# A two-helix minibinder on ribonuclease VapC

The surface that the binder covered on ribonuclease VapC from Micrococcales was a largely helical patch rich in leucine. A loop bordered one end, and charged side chains lay along the rim. The binder, a 74-residue miniprotein, laid two helices across this patch. All structures and binding effects described here came from computation, and none was tested by experiment.

Target sequence: MSDVPVVYVDTSALGALLVAQAETDALLDWLGRAPARLVSSDLLETELRRLAVREERDQAKVSALLDGVSLAALDRAAYRSAGLLPLPHLRTLDALHLEAALRLDVDAVLTYDNRLGEAARAVGLEVIAPGAVSASHPDSGGREIGGET

Starting binder sequence: QKESKASNERARYALVAAILLAIEVYEEIKKVERKLASGDSDSDSEEDLEEELAALEAKFERYMKFAIEFFKQL

Modelled complex:
């Protein structure tokens, strides 16, 4: 029985370990400090291998990164439930990620995708995005985004 | 201390990621070194390549420093 947080990772997170981004150093630092069990769905493998094809990266690197992540299959019921999520701006692939995270009963979602992150928070999941920069945030509760249409 | 199995798995994963990133940078260093060795460039182009090489070498050292830190946790 483990007290270690279960963290769902999406393609934006693992992609930063395949192709360096501005956030990569902070992500490495977080990985070295935080005990976490990384989980995802089979969708992550497809997306990450497609990313490596587009970026002309070695598939062996994708395989090495996936070896540390537990992947769950998505059955027809999971696809149906993802399609029923009452979040009208959530895109199809992000809906599948969010549904997978919910079915895996994760403690948090590690993502740099703002739409997935907002959707995860809306359903009560913590969002982890080491090194992510928000332009409005000495007082993130400030007026601009939350007070608008 | 029974050894946090989760801490070892995390550190091992972070180590693999840091090493893969360092390998990426090493391959880029070799490309820049080949361009410098070819001798095709004017002094302006050589200066740009030497600046790129210095930046890549610092980046490689940074990812190796991450890898060493993670290895120490194992």
């Amino acid at each position: 029985m483990s007290d270690v947080p279960v963290v769902y990772v999406d393609t934006s997170a693992l992609g930063a370990l395949l192709v360096a981004q501005a956030e990569t150093d902070a992500l490495l630092d977080w990985l070295g400090r935080a005990p976490a069990r990384l989980v995802s769905s089979d969708l992550l493998e497809t997306e990450l291998r497609r990313l490596a094809v587009r970026e002309e990266r070695d598939q062996a690197k994708v395989s090495a990164l996936l070896d540390g992540v537990s992947l769950a299959a998505l059955d027809r019921a999971a696809y149906r439930s993802a399609g029923l999520l009452p979040l009208p701006h959530l895109r199809t692939l992000d809906a599948l990620h969010l549904e997978a995270a919910l079915r895996l009963d994760v403690d948090a979602v590690l993502t740099y995708d703002n739409r997935l992150g907002e959707a995860a928070r809306a359903v009560g999941l913590e969002v982890i995005a080491p090194g992510a920069v928000s332009a409005s945030h000495p007082d993130s509760g400030g007026r601009e985004i939350g007070g608008e249409t | 201390q029974k050894e946090s199995k989760a801490s070892n798995e995390r550190a091992r994963y972070a180590l693999v990621a840091a090493i893969l990133l360092a390998i990426e940078v090493y391959e880029e260093i070799k490309k820049v070194e080949r361009k410098l060795a070819s001798g095709d460039s004017d002094s302006d182009s050589e200066e740009d390549l030497e600046e790129e090489l210095a930046a890549l070498e610092a980046k490689f050292e940074r990812y190796m420093k991450f890898a060493i830190e993670f290895f120490k946790q194992l």

Each design introduced one or two mutations into the binder and was compared with the running best, initially the starting sequence.

## The contacts around target Gly32 and Asp25

R10Y was computed to be favorable, and this design became the running best. On the binder's first helix, Arg10 had hydrogen-bonded to the backbone of target Leu31 and Gly32 and packed against both residues and Ala34. Tyr10 gave up those bonds and lay along target Gly32, Arg33, Ala34 and Pro35. A flat ring probably suited this turn from helix into loop, where glycine, alanine and proline leave little in its way.

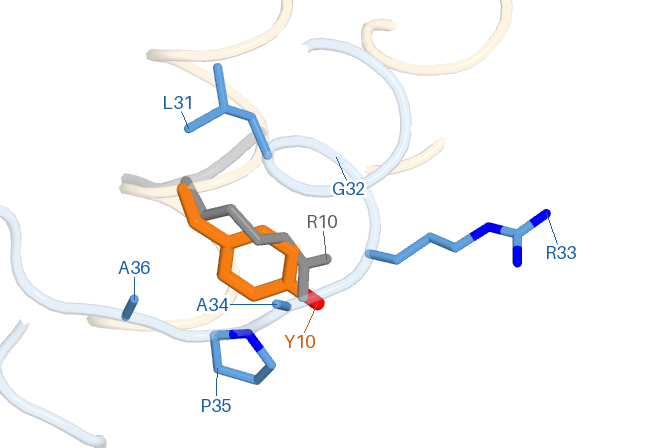
R10Y beside target residues Leu31 through Ala36, with the old side chain in gray, the new one in orange and the target's residues in blue. These views use one predicted model apiece and draw its polar contacts as dashes; the description keeps to bonds found in a majority of the models.

Pairing F66W with F70L on the second helix was computed to be strongly unfavorable. Binder Phe66 had rested on target Asp25, Leu28 and Asp29, and Phe70 on Leu28 and Gly32. Trp66 lost Asp25, while Leu70 only grazed Gly32. Neighboring binder residues also lost contacts, including the hydrogen bond from Gln73 to the backbone of target Gly32. Together, the mutations seem to have unseated this helix.

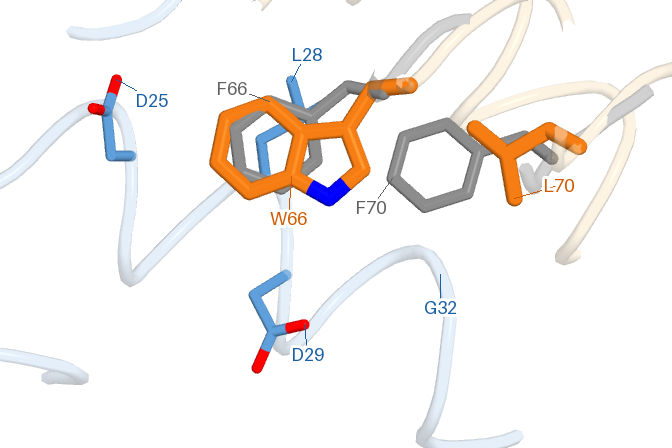
F66W and F70L with target Asp25, Leu28, Asp29 and Gly32.

For R62K with F70R, the computed effect was unfavorable. Binder Lys62 kept the salt bridge that arginine had made to target Asp25, though not the packing. Arg70 left target Leu28 and scarcely reached Gly32, and binder Leu21, Tyr63 and Phe66 each lost some packing. A flexible, charged side chain was plausibly a poor substitute for a ring over leucine, although this design alone could not separate the mutations.

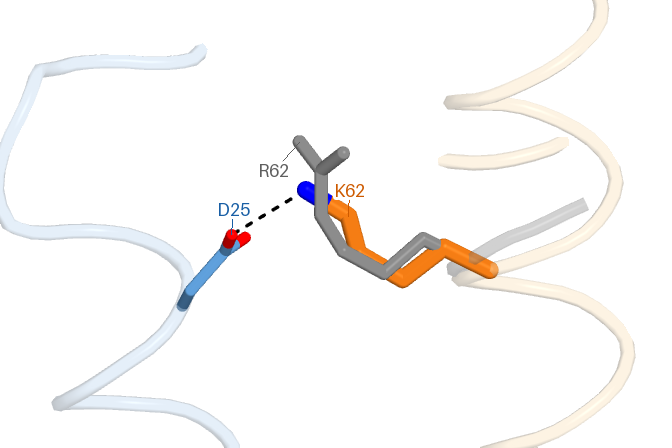
R62K beside target Asp25.

## The leucine patch and its borders

Y13W together with I23W made no appreciable computed difference. Binder Tyr13 had packed on target Leu31, Leu38, Leu65, Gly68 and Val69 and hydrogen-bonded to the backbone of Leu65. Trp13 kept that bond but exchanged packing on Leu65 and Val69 for Leu17. Binder Trp23 leaned on target Lys61, which isoleucine had only brushed, and binder Tyr10 shifted toward target Leu31 and Ala36. Gains and losses may have canceled, and the running best stood.

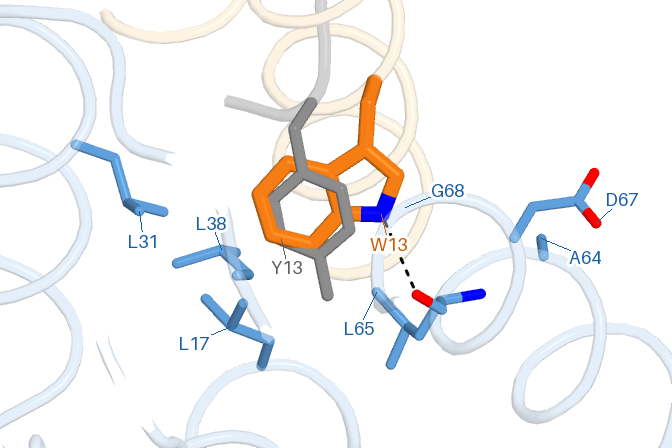
Y13W among target Leu17, Leu31, Leu38, Leu65 and Gly68.

The design carrying Y13S and F66H was likewise computed to be about neutral. Binder Ser13 abandoned the tyrosine's packing and hydrogen-bonded to the backbone of target Ala64 and Gly68. Binder His66 stayed on target Leu28 and Asp29 and formed a hydrogen bond to Asp25. The whole binder shifted, bringing its Tyr10 onto target Leu31 and Leu38 and its Asn8 into a hydrogen bond with the Leu31 backbone. This rearrangement may have compensated for the missing ring at position 13, but it was not carried forward.

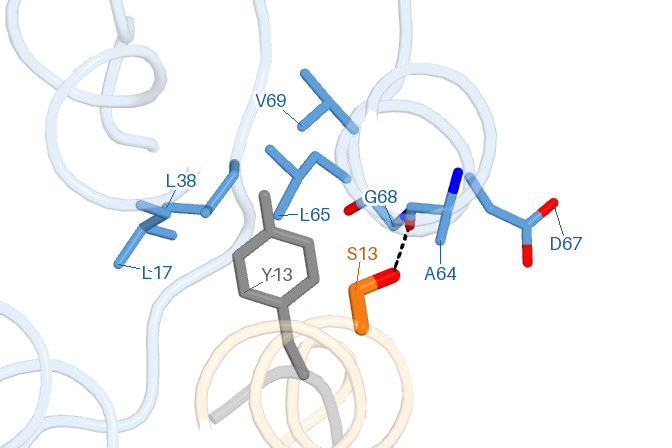
Y13S with target Leu38, Ala64, Leu65, Gly68 and Val69.

A6E combined with F70L was computed to be unfavorable. Binder Ala6 had packed on target Val4, whereas Glu6 brought a negative charge near target Asp3. Leu70 again made only glancing contact with target Gly32, and binder Gln73 again lost its hydrogen bond. Charge repulsion, thinner packing or both could have accounted for the result.

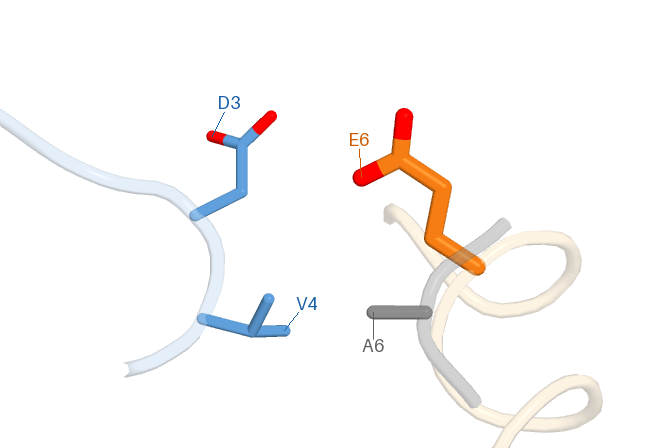
A6E near target Asp3 and Val4.

Introducing Y10V and Y13H carried a large computed penalty. Binder Val10 touched target Leu31 and Ala36 instead of spanning Gly32 to Pro35. Binder His13 retained most of the tyrosine's packing but lost target Val69 and the hydrogen bond to Leu65. New packing between binder Val16 and target Ala64 evidently did not make up the difference. Since serine at position 13 had been tolerated in another design, the loss of Tyr10 was a reasonable suspect, though it was not isolated.

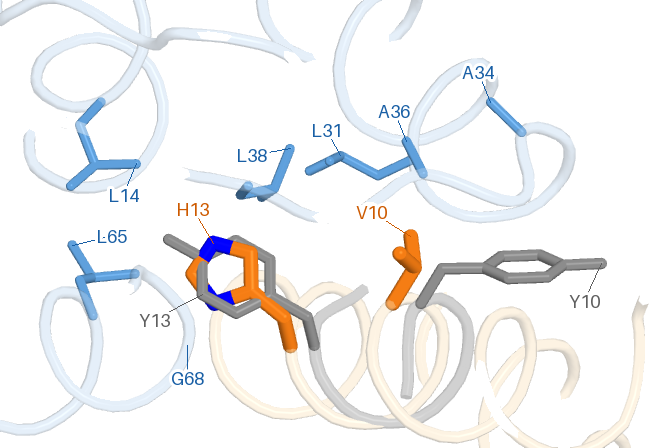
Y13H and Y10V with target Leu31, Ala34, Ala36, Leu38, Leu65 and Gly68.

L20I with Y63H was also computed to be highly unfavorable. Binder Ile20 packed on target Lys61 and Leu65 just as leucine had. Binder Tyr63 had packed on target Thr24 and Leu28 and, in this comparison, hydrogen-bonded to Asp25, but the shorter His63 hardly reached any of them. Binder Tyr10 and Gln73 also lost contact with target Gly32. The contacts pointed toward position 63, without excluding a cost from isoleucine's branching close to the helix backbone.

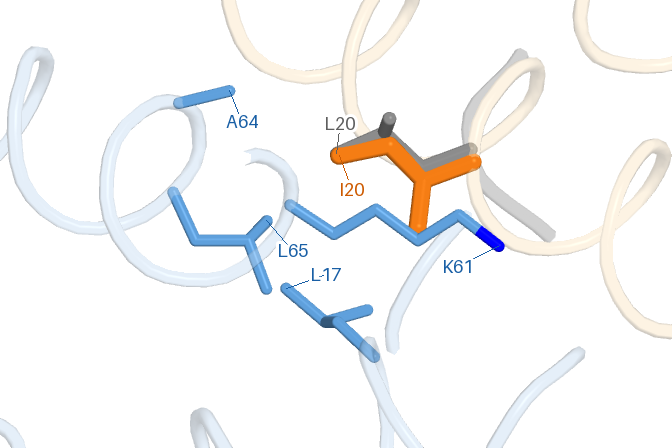
L20I beside target Leu17, Lys61, Ala64 and Leu65.

## The charged rim and the adjoining core

On its own, E27I was computed to be unfavorable. Binder Glu27 had formed a salt bridge with target Lys61, and Ile27 found no lasting partner. The likely cost was the lost charge pair, with no hydrophobic contact gained in exchange.

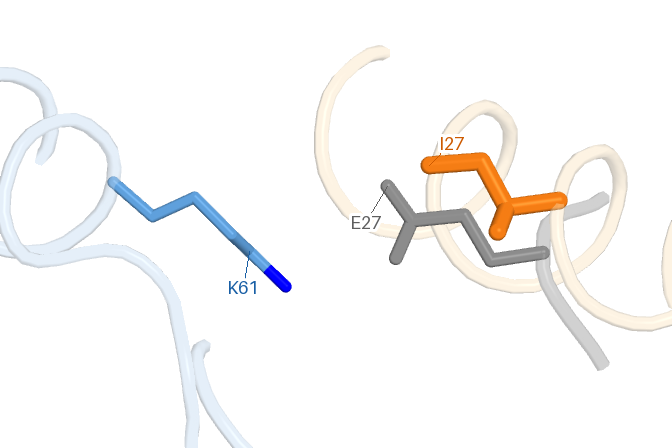
E27I near target Lys61.

The computed outcome of L21E with I23L was severely unfavorable. Binder Leu21 had nestled among target Leu17, Ala20, Thr24 and Leu28, while Ile23 had only skimmed Lys61. The mutant could not be placed reliably on the target, so its contacts were unknown. Burying a carboxylate in a mostly nonpolar site seemed a likelier cause than the conservative exchange at the edge.

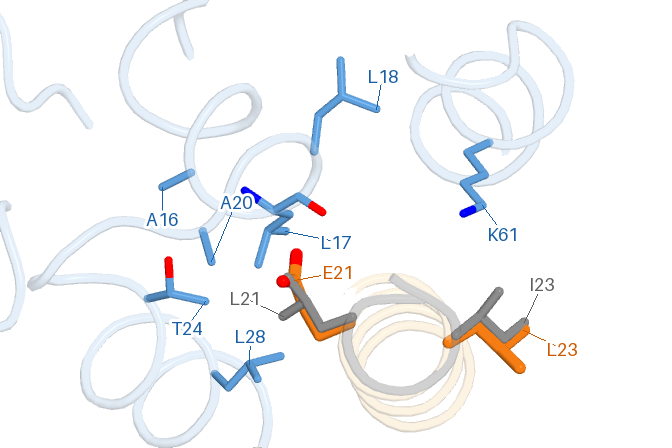
L21E and I23L with target Leu17, Ala20, Thr24, Leu28 and Lys61.

R62K alone left the computed binding essentially unchanged, and the running best was retained. Like arginine, binder Lys62 both packed against target Asp25 and formed a salt bridge with it. Either positive side chain apparently served, which suggested that F70R had caused the earlier penalty when the two were paired.

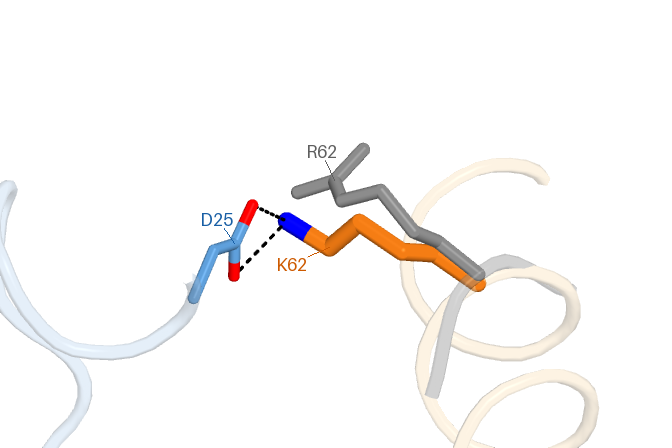
R62K next to target Asp25.

E24L was computed to be strongly unfavorable. Binder Glu24 had packed on target Arg57 and formed salt bridges with both Arg57 and Lys61. Leu24 made only faint contact with target Leu18, Ala20 and Arg57. The penalty exceeded that of E27I, perhaps because this glutamate had paired with both basic residues at once.

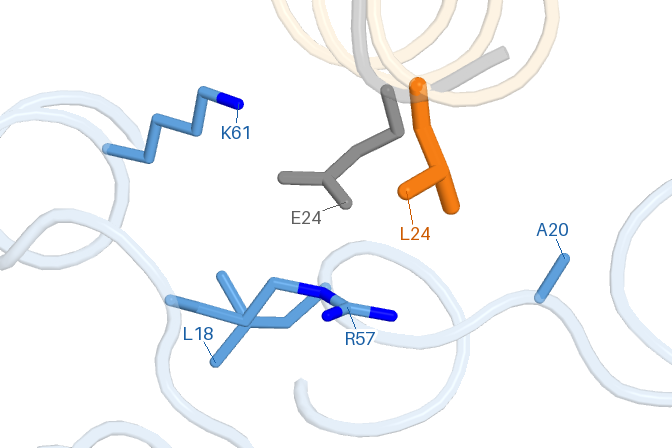
E24L among target Leu18, Ala20, Arg57 and Lys61.

Combining Y13A and L21D produced a sharply unfavorable computed result. No dependable binding arrangement emerged. Alanine removed the ring and hydroxyl that binder Tyr13 had presented to target Leu65 and its neighbors, and aspartate put a charge where binder Leu21 had met target Leu17 and Leu28. Both designs with an acid at position 21 thus lacked a reliable placement, consistent with a need for a nonpolar residue there, although each carried a second mutation.

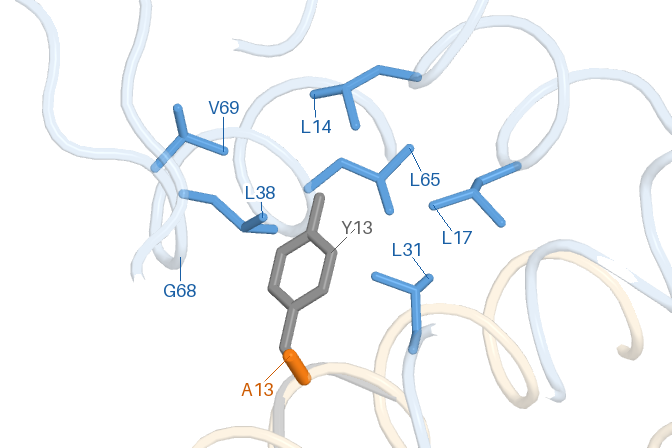
Y13A, overlaid on the earlier design's pose, with target Leu17, Leu31, Leu38, Leu65, Gly68 and Val69.

## The periphery of the interface

A11V with R62K was computed to be favorable, and both mutations joined R10Y in the running best. Binder Ala11 had made no consistent contact, whereas Val11 lightly touched target Gly32. Binder Lys62 preserved the interactions with target Asp25. Because R62K alone had been neutral, the gain probably came from valine, though so faint a contact did little to explain it. Binder Gln73 lost its hydrogen bond to target Gly32 here too, so that bond appeared dispensable.

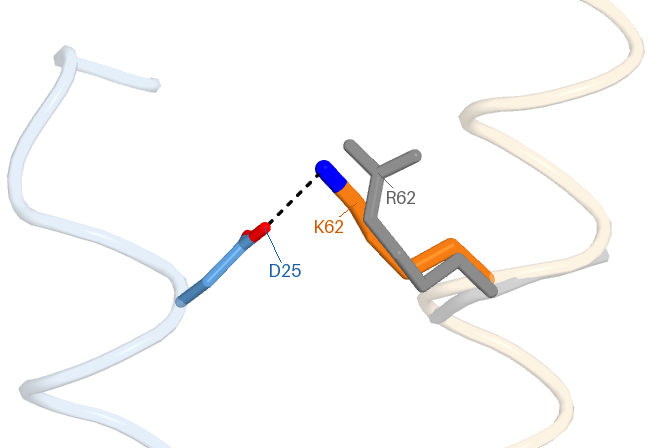
R62K alongside target Asp25.

V16L was computed to have little effect and was not kept. Binder Leu16 packed on target Ala64, which valine had barely reached, but binder Tyr13 lost its contact with target Val69. The longer side chain may simply have traded one contact for another.

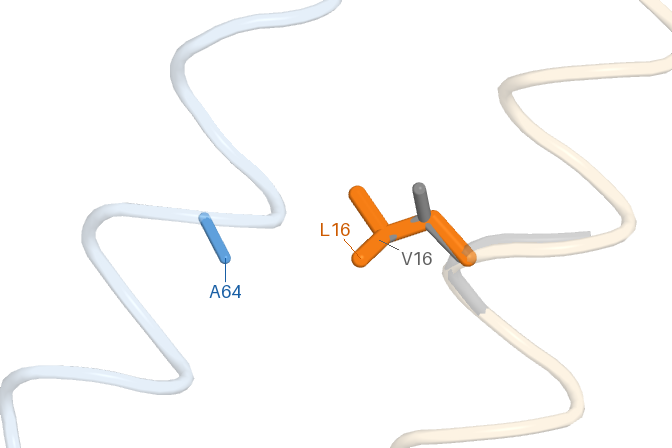
V16L beside target Ala64.

With E50R, the computed binding stayed about level, and the running best did not change. Neither glutamate nor arginine at this position on the binder's second helix made sustained contact with the target, which probably explained why reversing the charge mattered so little.

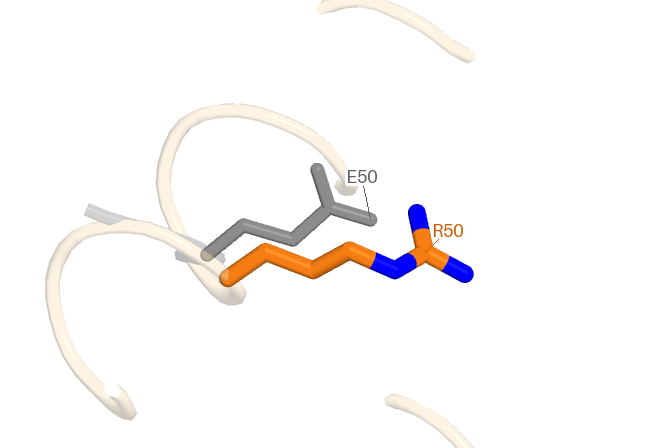
E50R, with no target residue close enough to be drawn.

## The interface as a whole

The best design overall carried R10Y, A11V and R62K. It was computed to be far more favorable than the starting binder, and its interface was predicted with confidence.

Final binder sequence: QKESKASNEYVRYALVAAILLAIEVYEEIKKVERKLASGDSDSDSEEDLEEELAALEAKFEKYMKFAIEFFKQL

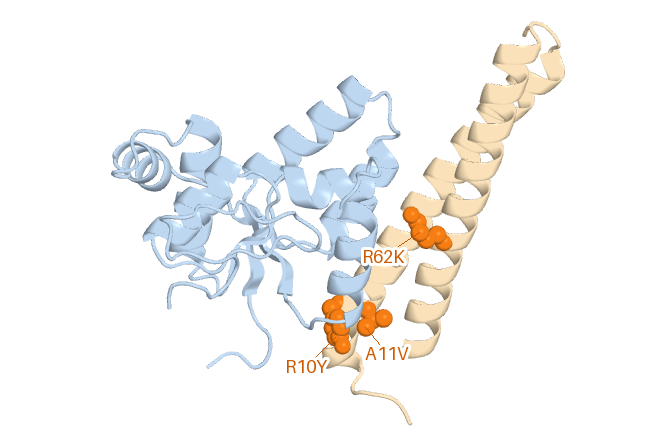
The final complex, with the target in pale blue, the binder in pale orange and the side chains that differ from the start as orange spheres.

The predictions favored a nonpolar center on the binder, with Ala14, Ala17, Leu20 and Leu21 against the target's leucines. Around it they favored aromatic rings: binder Tyr10 along target Gly32 to Pro35, and binder Tyr63, Phe66 and Phe70 over target Leu28, with valine apparently helpful at binder position 11. Binder Tyr13 packed extensively, yet tryptophan and serine were each tolerated there alongside a second mutation, as was histidine at position 66.

At the rim, the predictions favored complementary charge: binder Glu24 and Glu27 facing target Arg57 and Lys61, and lysine or arginine at binder position 62 facing target Asp25. The clearest changes to avoid were hydrophobic replacements for those glutamates. Evidence from paired mutations also argued against an acid at binder position 21, loss of the ring at 10 or 70, histidine at 63 and, more tentatively, tryptophan at 66 or a negative charge near target Asp3.